Target, the bacterial small ribosomal subunit protein uS17: MTDKIRTVQGRVISDKMDKSFTIAIERKVKHPLLGKFIRRTTKLHVHDENNEARLGDWVEIKECRPVSKTKSWTLVRVVEKATIA

Starting binder, an antibody Fv: VH: EVQLQESGPSLVKPSQTLSLTCSVTGDSNPYGIWSWIRKFPGNKLEYMGYILLPEYAIYHPSLKSRISITRDTSKNQHYLQLSSVTTEDTATYYCANMLSRYWGEGTLVTVSA VL: DIVLTQSPATLSVTPGDSVSLSCRASQSIRDSLHWYQQKSHESPRLLIKYAKTLLSGIPSRFSGSGSGTDFTLSINSVETEDFGMYFCQQQYSEHLTFGGGTKLEIK

The two are predicted to dock like this:
Amino acid sequence: MTDKIRTVQGRVISDKMDKSFTIAIERKVKHPLLGKFIRRTTKLHVHDENNEARLGDWVEIKECRPVSKTKSWTLVRVVEKATIA
Amino acid sequence: EVQLQESGPSLVKPSQTLSLTCSVTGDSNPYGIWSWIRKFPGNKLEYMGYILLPEYAIYHPSLKSRISITRDTSKNQHYLQLSSVTTEDTATYYCANMLSRYWGEGTLVTVSA
Amino acid sequence: DIVLTQSPATLSVTPGDSVSLSCRASQSIRDSLHWYQQKSHESPRLLIKYAKTLLSGIPSRFSGSGSGTDFTLSINSVETEDFGMYFCQQQYSEHLTFGGGTKLEIK
Repeated sequence: MTDKIRTVQGRVISDKMDKSFTIAIERKVKHPLLGKFIRRTTKLHVHDENNEARLGDWVEIKECRPVSKTKSWTLVRVVEKATIA
Repeated sequence: EVQLQESGPSLVKPSQTLSLTCSVTGDSNPYGIWSWIRKFPGNKLEYMGYILLPEYAIYHPSLKSRISITRDTSKNQHYLQLSSVTTEDTATYYCANMLSRYWGEGTLVTVSA
Repeated sequence: DIVLTQSPATLSVTPGDSVSLSCRASQSIRDSLHWYQQKSHESPRLLIKYAKTLLSGIPSRFSGSGSGTDFTLSINSVETEDFGMYFCQQQYSEHLTFGGGTKLEIK
């Protein structure tokens, strides 16, 4: 059916922890009563084995199996660094 | 080439709100992070704040109660509002892209009675 | 907040001298330190990102070193256009901070 893992993208908002960072993802969701779309921001903790992501980077992440039964995410790639080269 | 230009009043009275606009032109990075920095007399820089996402801004703790940074993506502009100013807010105000060579020319704002 | 202490506050040199400017962080910031130059009547410009990476278009006489808490900006053979203010800035914490600056001036 599909041969690739579904991913999401967002902005790194914290990277102070070793091998992990916090991402913020903006999503549009339909309001259950109003029927119009509203903006929601979701924060997720992401595993970054090689400490590749930095504060302000735009990254791609994927869901992975939780080690502690907690839903987990892992870094796929840095899409755009916070800096312009 | 990305270009930034600050605009707004050069003189503001104490207790008023300072409002500045940063206009961005040229080939813009859709992932860009836009910031406000000010330089005090005496060559001290303060990173005032920046927008990570349309509804997610980070502010310097000392300014948190009086600062607002917002953006209008349709006009490619972002805005600084600093309320309840005093003479200690006299500074040159810059808009900039986070961690890049793209800074505005700066605009001197004097807070004086 | 992370405090960056730059030293010396003023450095007076003759063109052709080689110099080192120090920036020390109040806690480890790994390599999340950047160096800016600001000449009189100009906007700051980024010279070095992430402690050691020289931006394109910046002369190779500039270099950066250090990690953790102690960082150095080096200028080999200072030229007349290099005089001005130099600032370090950290991007480890979400509350970004600048150092107090070092003035590089002609002797």

The site spans target strands carrying R11, I13, E26, R39, W58 and E80, along with loops around K16, R54 and T83. HC and LC mark the binder's heavy and light chains, each numbered sequentially rather than by an antibody scheme. All structures and binding effects here are computed predictions, not experimental measurements. Each mutant is compared with the parent sequence, meaning the best design so far.

## HC 29 and 50, LC 31

True or false: N to F at HC position 29, Y to S at HC position 50 and D to G at LC position 31 weaken binding?

True, predicted binding falls. In the parent sequence, HC N29 hydrogen-bonds to target E80, HC Y50 grazes target L55, and LC D31 forms a salt bridge with target R54. The new side chains cannot supply either polar link, which may be why the mutant has no reliable placement.

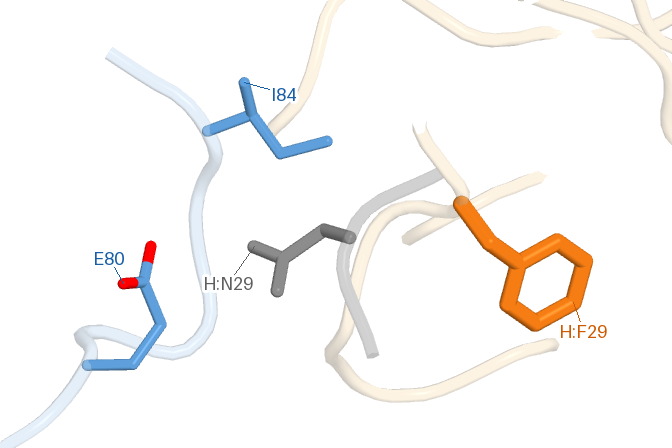
N to F at HC position 29, overlaid on the parent pose, with the old side chain gray, the new one orange, and target E80 and I84 blue. In every panel, a dashed line is a polar contact in that particular model; the discussion ignores those that don't recur across predictions.

## HC 53, LC 32

Would L to F at HC position 53 and S to I at LC position 32 disrupt binding?

Yes, binding is predicted to suffer. HC L53 nestles against target R11, A24 and W58, while LC S32 brushes target R54. The bulkier replacements may crowd these spots, though their contacts cannot be modelled confidently.

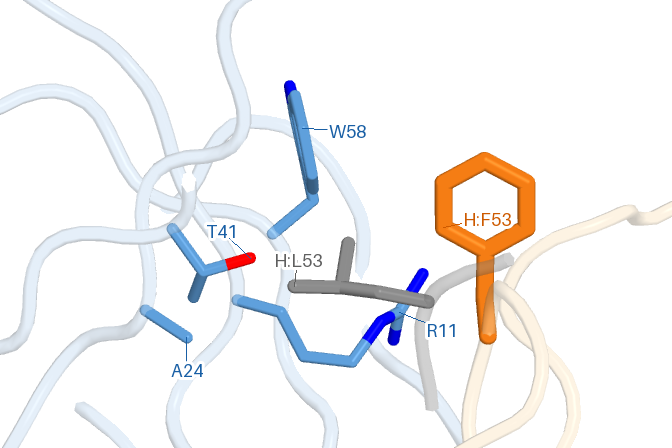
L to F at HC position 53, with target R11, A24 and W58.

## HC 53 and 56, LC 91

Is binding increased, decreased or unchanged by L to W at HC position 53, Y to R at HC position 56 and Q to N at LC position 91?

Greatly decreased in the prediction, with no dependable bound structure. Tryptophan may overfill the space HC L53 occupies. Arginine brings positive charge to where HC Y56 meets target I13 and K43, and asparagine may fall short of the target L55 backbone that LC Q91 reaches.

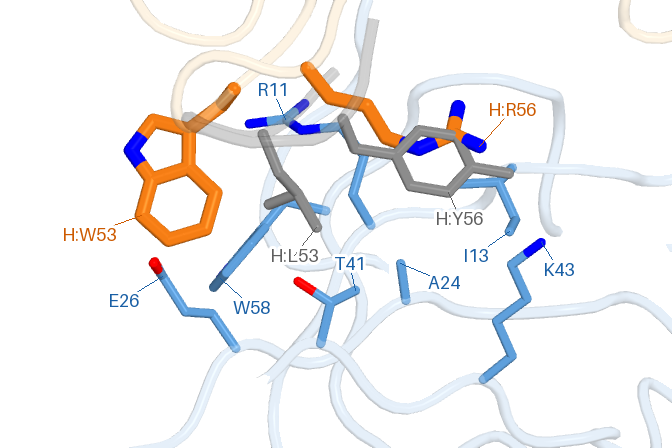
L to W at HC position 53 and Y to R at 56, with target I13, K43 and W58.

## HC 54, LC 96

True or false: P to N at HC position 54 and L to M at LC position 96 impair binding?

True, modelled binding is far weaker. HC P54 rests on target E26, and LC L96 just reaches target L55. Proline restricts the backbone, so losing it may loosen CDR-H2, but the mutant's position is too uncertain to tell.

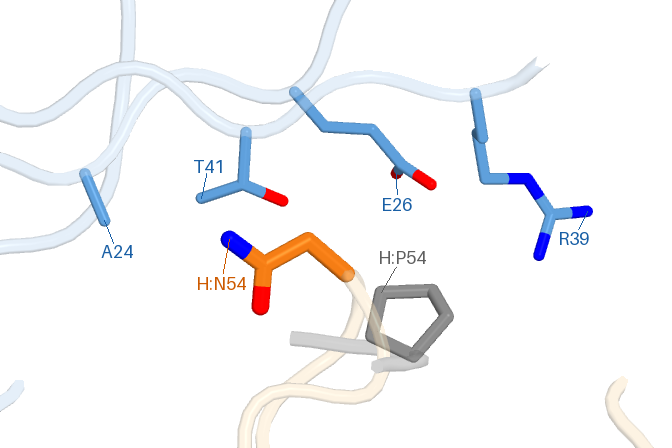
P to N at HC position 54, overlaid on the parent pose near target E26 and R39.

## HC 31 and 33

Would Y to W at HC position 31 and I to V at HC position 33 disrupt binding?

No, predicted binding looks undisturbed, and the parent sequence stays. HC W31 keeps the backbone hydrogen bond to target R11 and the contact with W58, while losing V79 and E80. HC V33 still lies against target R11 and G56. The retained contacts appear sufficient.

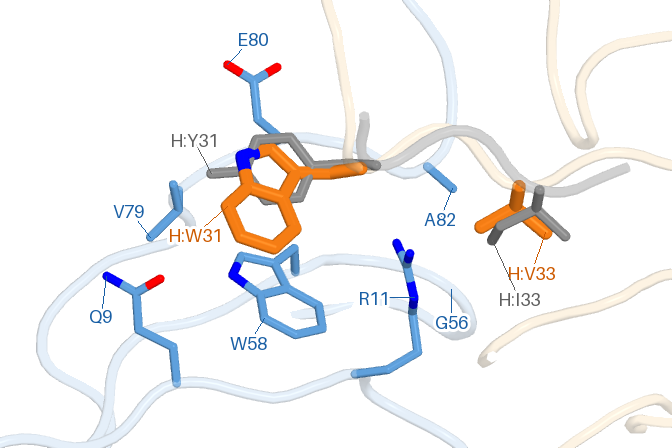
Y to W at HC position 31 and I to V at 33, with target R11, G56 and W58.

## LC 49 and 92

How would you classify the effect of K to L at LC position 49 and Y to F at LC position 92?

Predicted binding is essentially unchanged, so neither is kept. LC L49 still touches target T83, and LC F92 target K16. Each loses a hydrogen bond, suggesting those bonds add little here.

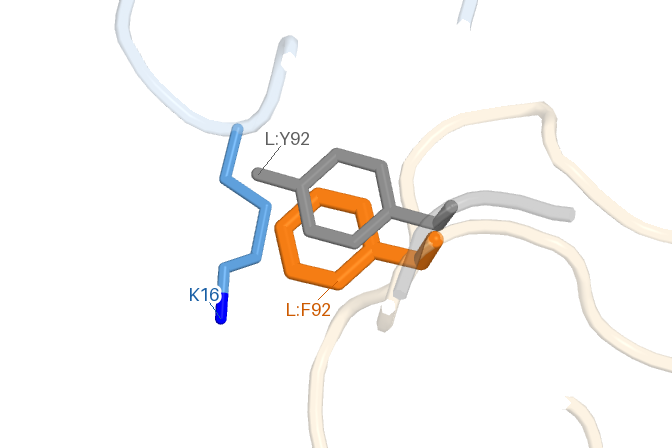
Y to F at LC position 92, with target K16.

## HC 31 and 55

True or false: with Y to H at HC position 31 and E to S at HC position 55, the antibody binds less well?

False, it is predicted to bind better, and both substitutions carry forward. HC H31 retains target R11 and W58. HC S55 stays against target R39 and adds backbone and side-chain hydrogen bonds to E26, which HC L53 now also touches. Removing a negative charge near target E26 plausibly helps, though neither substitution is tested alone.

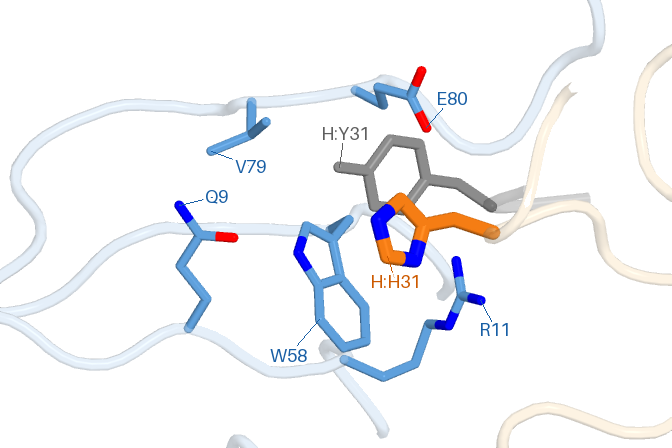
Y to H at HC position 31, with target R11 and W58.

## HC 54 and 100

Would P to R at HC position 54 and S to K at HC position 100 disrupt binding?

Yes, computed binding declines. HC R54 gains a backbone hydrogen bond to target E26 but sets a positive charge beside target R39, where proline was neutral. Repulsion or lost rigidity may outweigh both that bond and the closer contact of HC K100 with target I84.

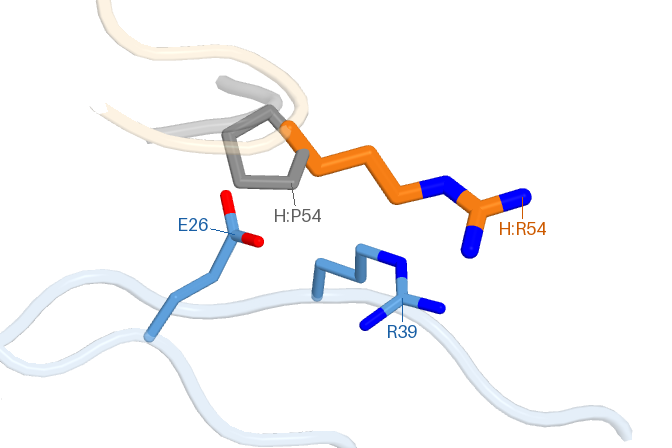
P to R at HC position 54, with target E26 and R39.

## LC 91 and 92

Is binding increased, decreased or unchanged by Q to S at LC position 91 and Y to R at LC position 92?

About unchanged in the prediction, so the parent sequence stands. LC S91 gives up the hydrogen bond to the target L55 backbone. LC R92 keeps hold of target K16 and adds a salt bridge and a hydrogen bond to D15. Gain and loss may cancel, or both may be small.

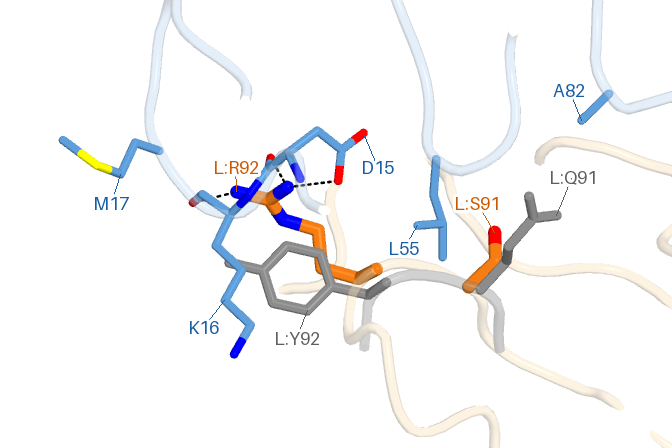
Q to S at LC position 91 and Y to R at 92, with target D15, K16 and L55.

## HC 52, LC 49

True or false: L to N at HC position 52 and K to H at LC position 49 weaken binding?

False, predicted binding is much the same, and neither is adopted. HC N52 trades contact with target I13 for another hydrogen bond to R11. LC H49 turns a glancing contact with target T83 into a hydrogen bond. Such bonds may only repay the cost of displacing water.

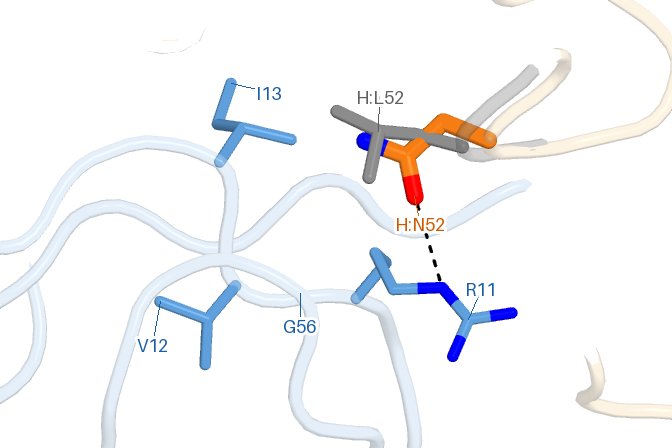
L to N at HC position 52, with target R11 and I13.

## HC 56, LC 30 and 31

Would Y to S at HC position 56, R to G at LC position 30 and D to F at LC position 31 disrupt binding?

Yes, severely, according to the prediction, and no convincing complex emerges. The substitutions remove the HC Y56 ring from target I13 and K43, the LC R30 hydrogen bond to the target D15 backbone, and the LC D31 salt bridge to target R54. Any of these losses could contribute.

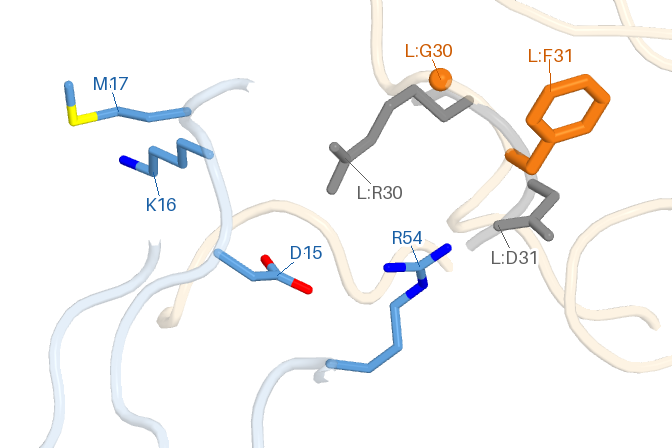
R to G at LC position 30 and D to F at 31, with target D15 and R54.

## HC 28 and 31, LC 91

How would you classify the effect of S to V at HC position 28, H to R at HC position 31 and Q to S at LC position 91?

Predicted binding is increased, and all three enter the parent sequence. HC R31 preserves the contacts with target R11 and W58 and adds a salt bridge to E80. That bridge is a likely contributor, since HC V28 makes no lasting contact and LC S91 largely releases target L55, although HC M98 now settles against that leucine.

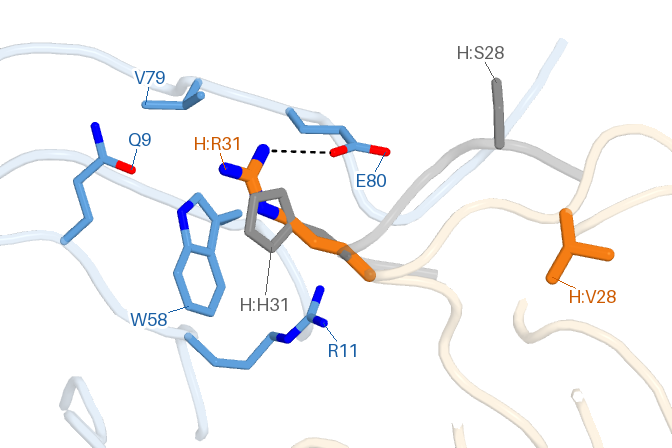
H to R at HC position 31 and S to V at 28, with target R11, W58 and E80.

## HC 33 and 53, LC 31

True or false: I to L at HC position 33, L to D at HC position 53 and D to M at LC position 31 impair binding?

True, predicted binding drops sharply. HC L33 keeps the old contacts, but HC D53 only skims target R11 and W58, suggesting that a short, charged side chain cannot replace leucine's hydrophobic surface. Neighbouring HC L52 and S55 lose backbone hydrogen bonds. LC M31 exchanges the salt bridge with target R54 for contact with M17.

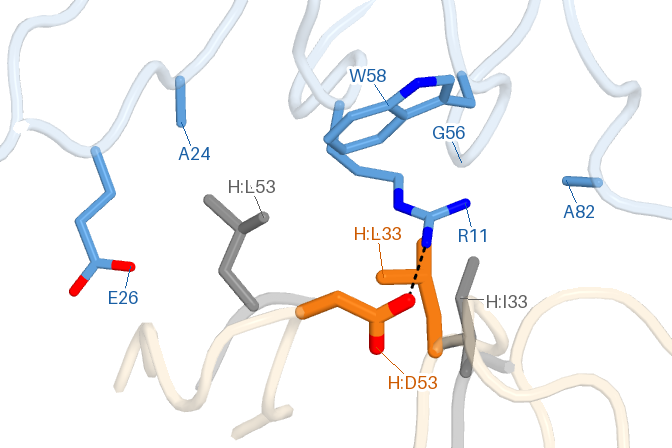
L to D at HC position 53 and I to L at 33, with target R11, G56 and W58.

## HC 52 and 97, LC 56

Would L to R at HC position 52, N to H at HC position 97 and S to G at LC position 56 disrupt binding?

Yes, expected binding is far poorer, with no trustworthy pose. HC L52 lies against target R11, so an arginine there could be repelled or crowded. HC N97 and LC S56 have little or no target contact, though indirect effects remain possible.

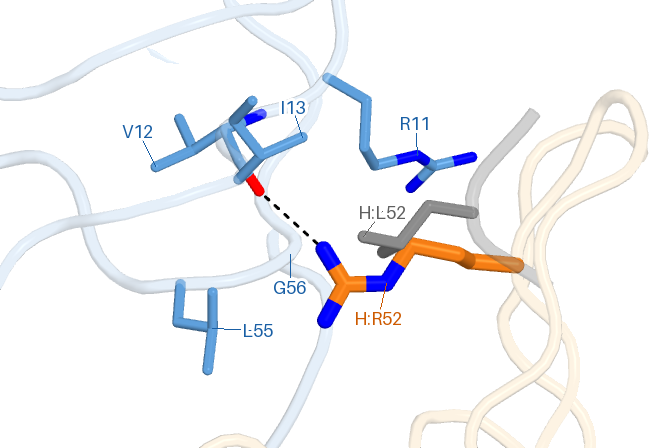
L to R at HC position 52, with target R11 and I13.

## HC 98, LC 92

Is binding increased, decreased or unchanged by M to F at HC position 98 and Y to R at LC position 92?

Increased in the prediction, and both are kept. HC F98 extends hydrophobic contact from target L55 to A82. LC R92 holds target K16 and pairs with D15, while LC R30 loses its own links to that aspartate. Since the salt bridge changes hands, the phenylalanine may matter more, but no mutant isolates it.

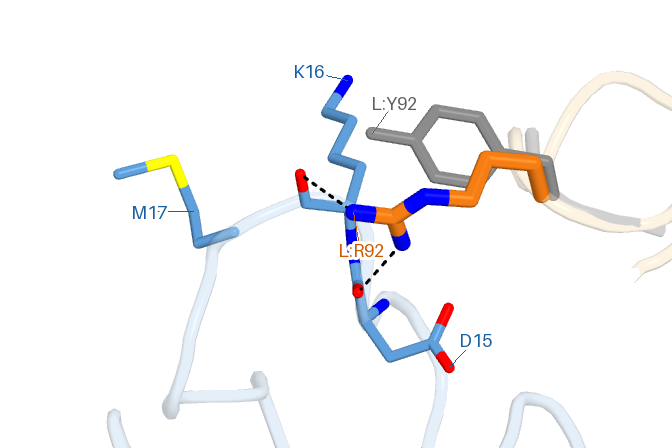
Y to R at LC position 92, with target D15, K16 and M17.

## HC 32 and 52

True or false: G to N at HC position 32 and L to Y at HC position 52 weaken binding?

True, modelled binding is much weaker. HC N32 finds no stable partner, while HC Y52 keeps target R11 and gains I13. However, HC L53 loses target R11, HC Y56 loses target I13, and LC E94 loses its salt bridge to target K16. The added bulk may shift the surrounding loops.

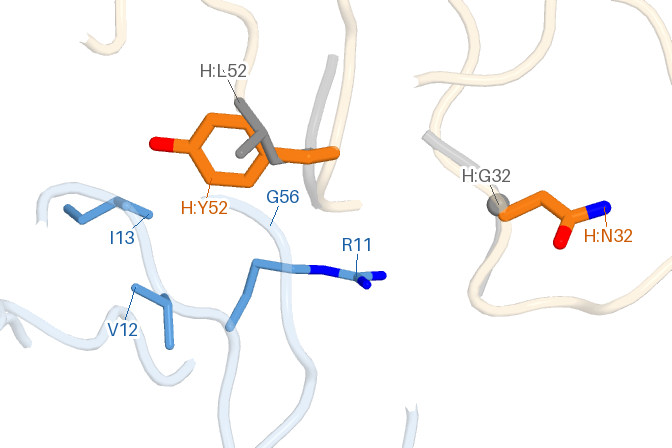
L to Y at HC position 52 and G to N at 32, with target R11 and I13.

## HC 52 and 58, LC 92

Would L to R at HC position 52, I to L at HC position 58 and R to Q at LC position 92 disrupt binding?

Yes, the predicted loss is large, and the mutant cannot be placed reliably. HC R52 would again face positively charged target R11, and neutral LC Q92 cannot keep the salt bridge to target D15. HC I58 only grazes target I13, making its replacement a less obvious cause.

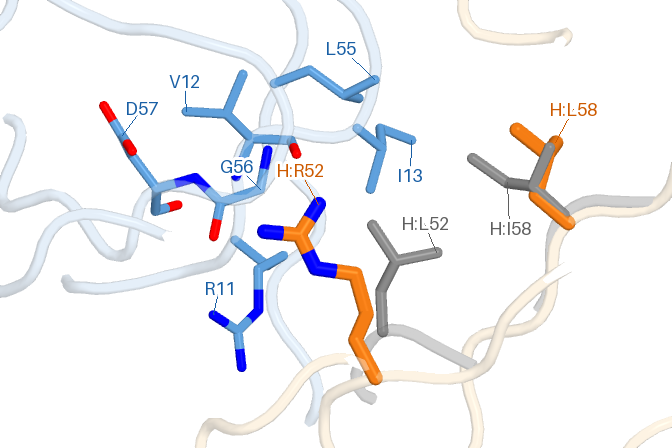
L to R at HC position 52 and I to L at 58, overlaid on the parent pose near target R11 and I13.

## What does this target want from a binder?

The best design overall: VH: EVQLQESGPSLVKPSQTLSLTCSVTGDVNPRGIWSWIRKFPGNKLEYMGYILLPSYAIYHPSLKSRISITRDTSKNQHYLQLSSVTTEDTATYYCANFLSRYWGEGTLVTVSA VL: DIVLTQSPATLSVTPGDSVSLSCRASQSIRDSLHWYQQKSHESPRLLIKYAKTLLSGIPSRFSGSGSGTDFTLSINSVETEDFGMYFCQQSRSEHLTFGGGTKLEIK

It carries HC V28, R31, S55 and F98 with LC S91 and R92, and is predicted to bind far better than the start, with a confidently modelled interface.

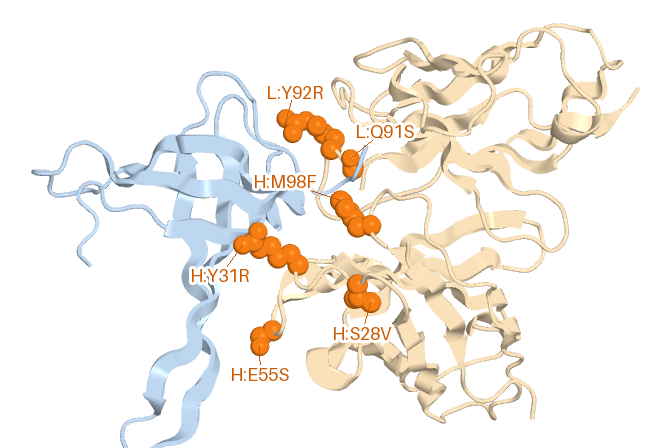
The final complex, with the target pale blue, the binder pale orange and side chains that differ from the start as orange spheres.

The predictions favor moderately sized hydrophobic side chains around target R11, supplied by HC I33, L52 and L53, although valine at HC 33 and asparagine at HC 52 appear tolerated. Beside them, they favor rigid HC P54 and small, polar HC S55 at target E26. Aromatic rings suit HC 56, against target I13 and K43, and HC 98, against target L55 and A82.

Around this core, the favored design matches charges: HC R31 with target E80, LC D31 with target R54, LC R92 with target D15, and LC E94 with target K16.

The predictions argue against arginine at HC 52, 54 or 56, near the target's positive charges, against large rings at HC 52 or 53, against aspartate at HC 53, and against removing LC D31. Every mutant combines substitutions, so these preferences for individual positions remain inferences.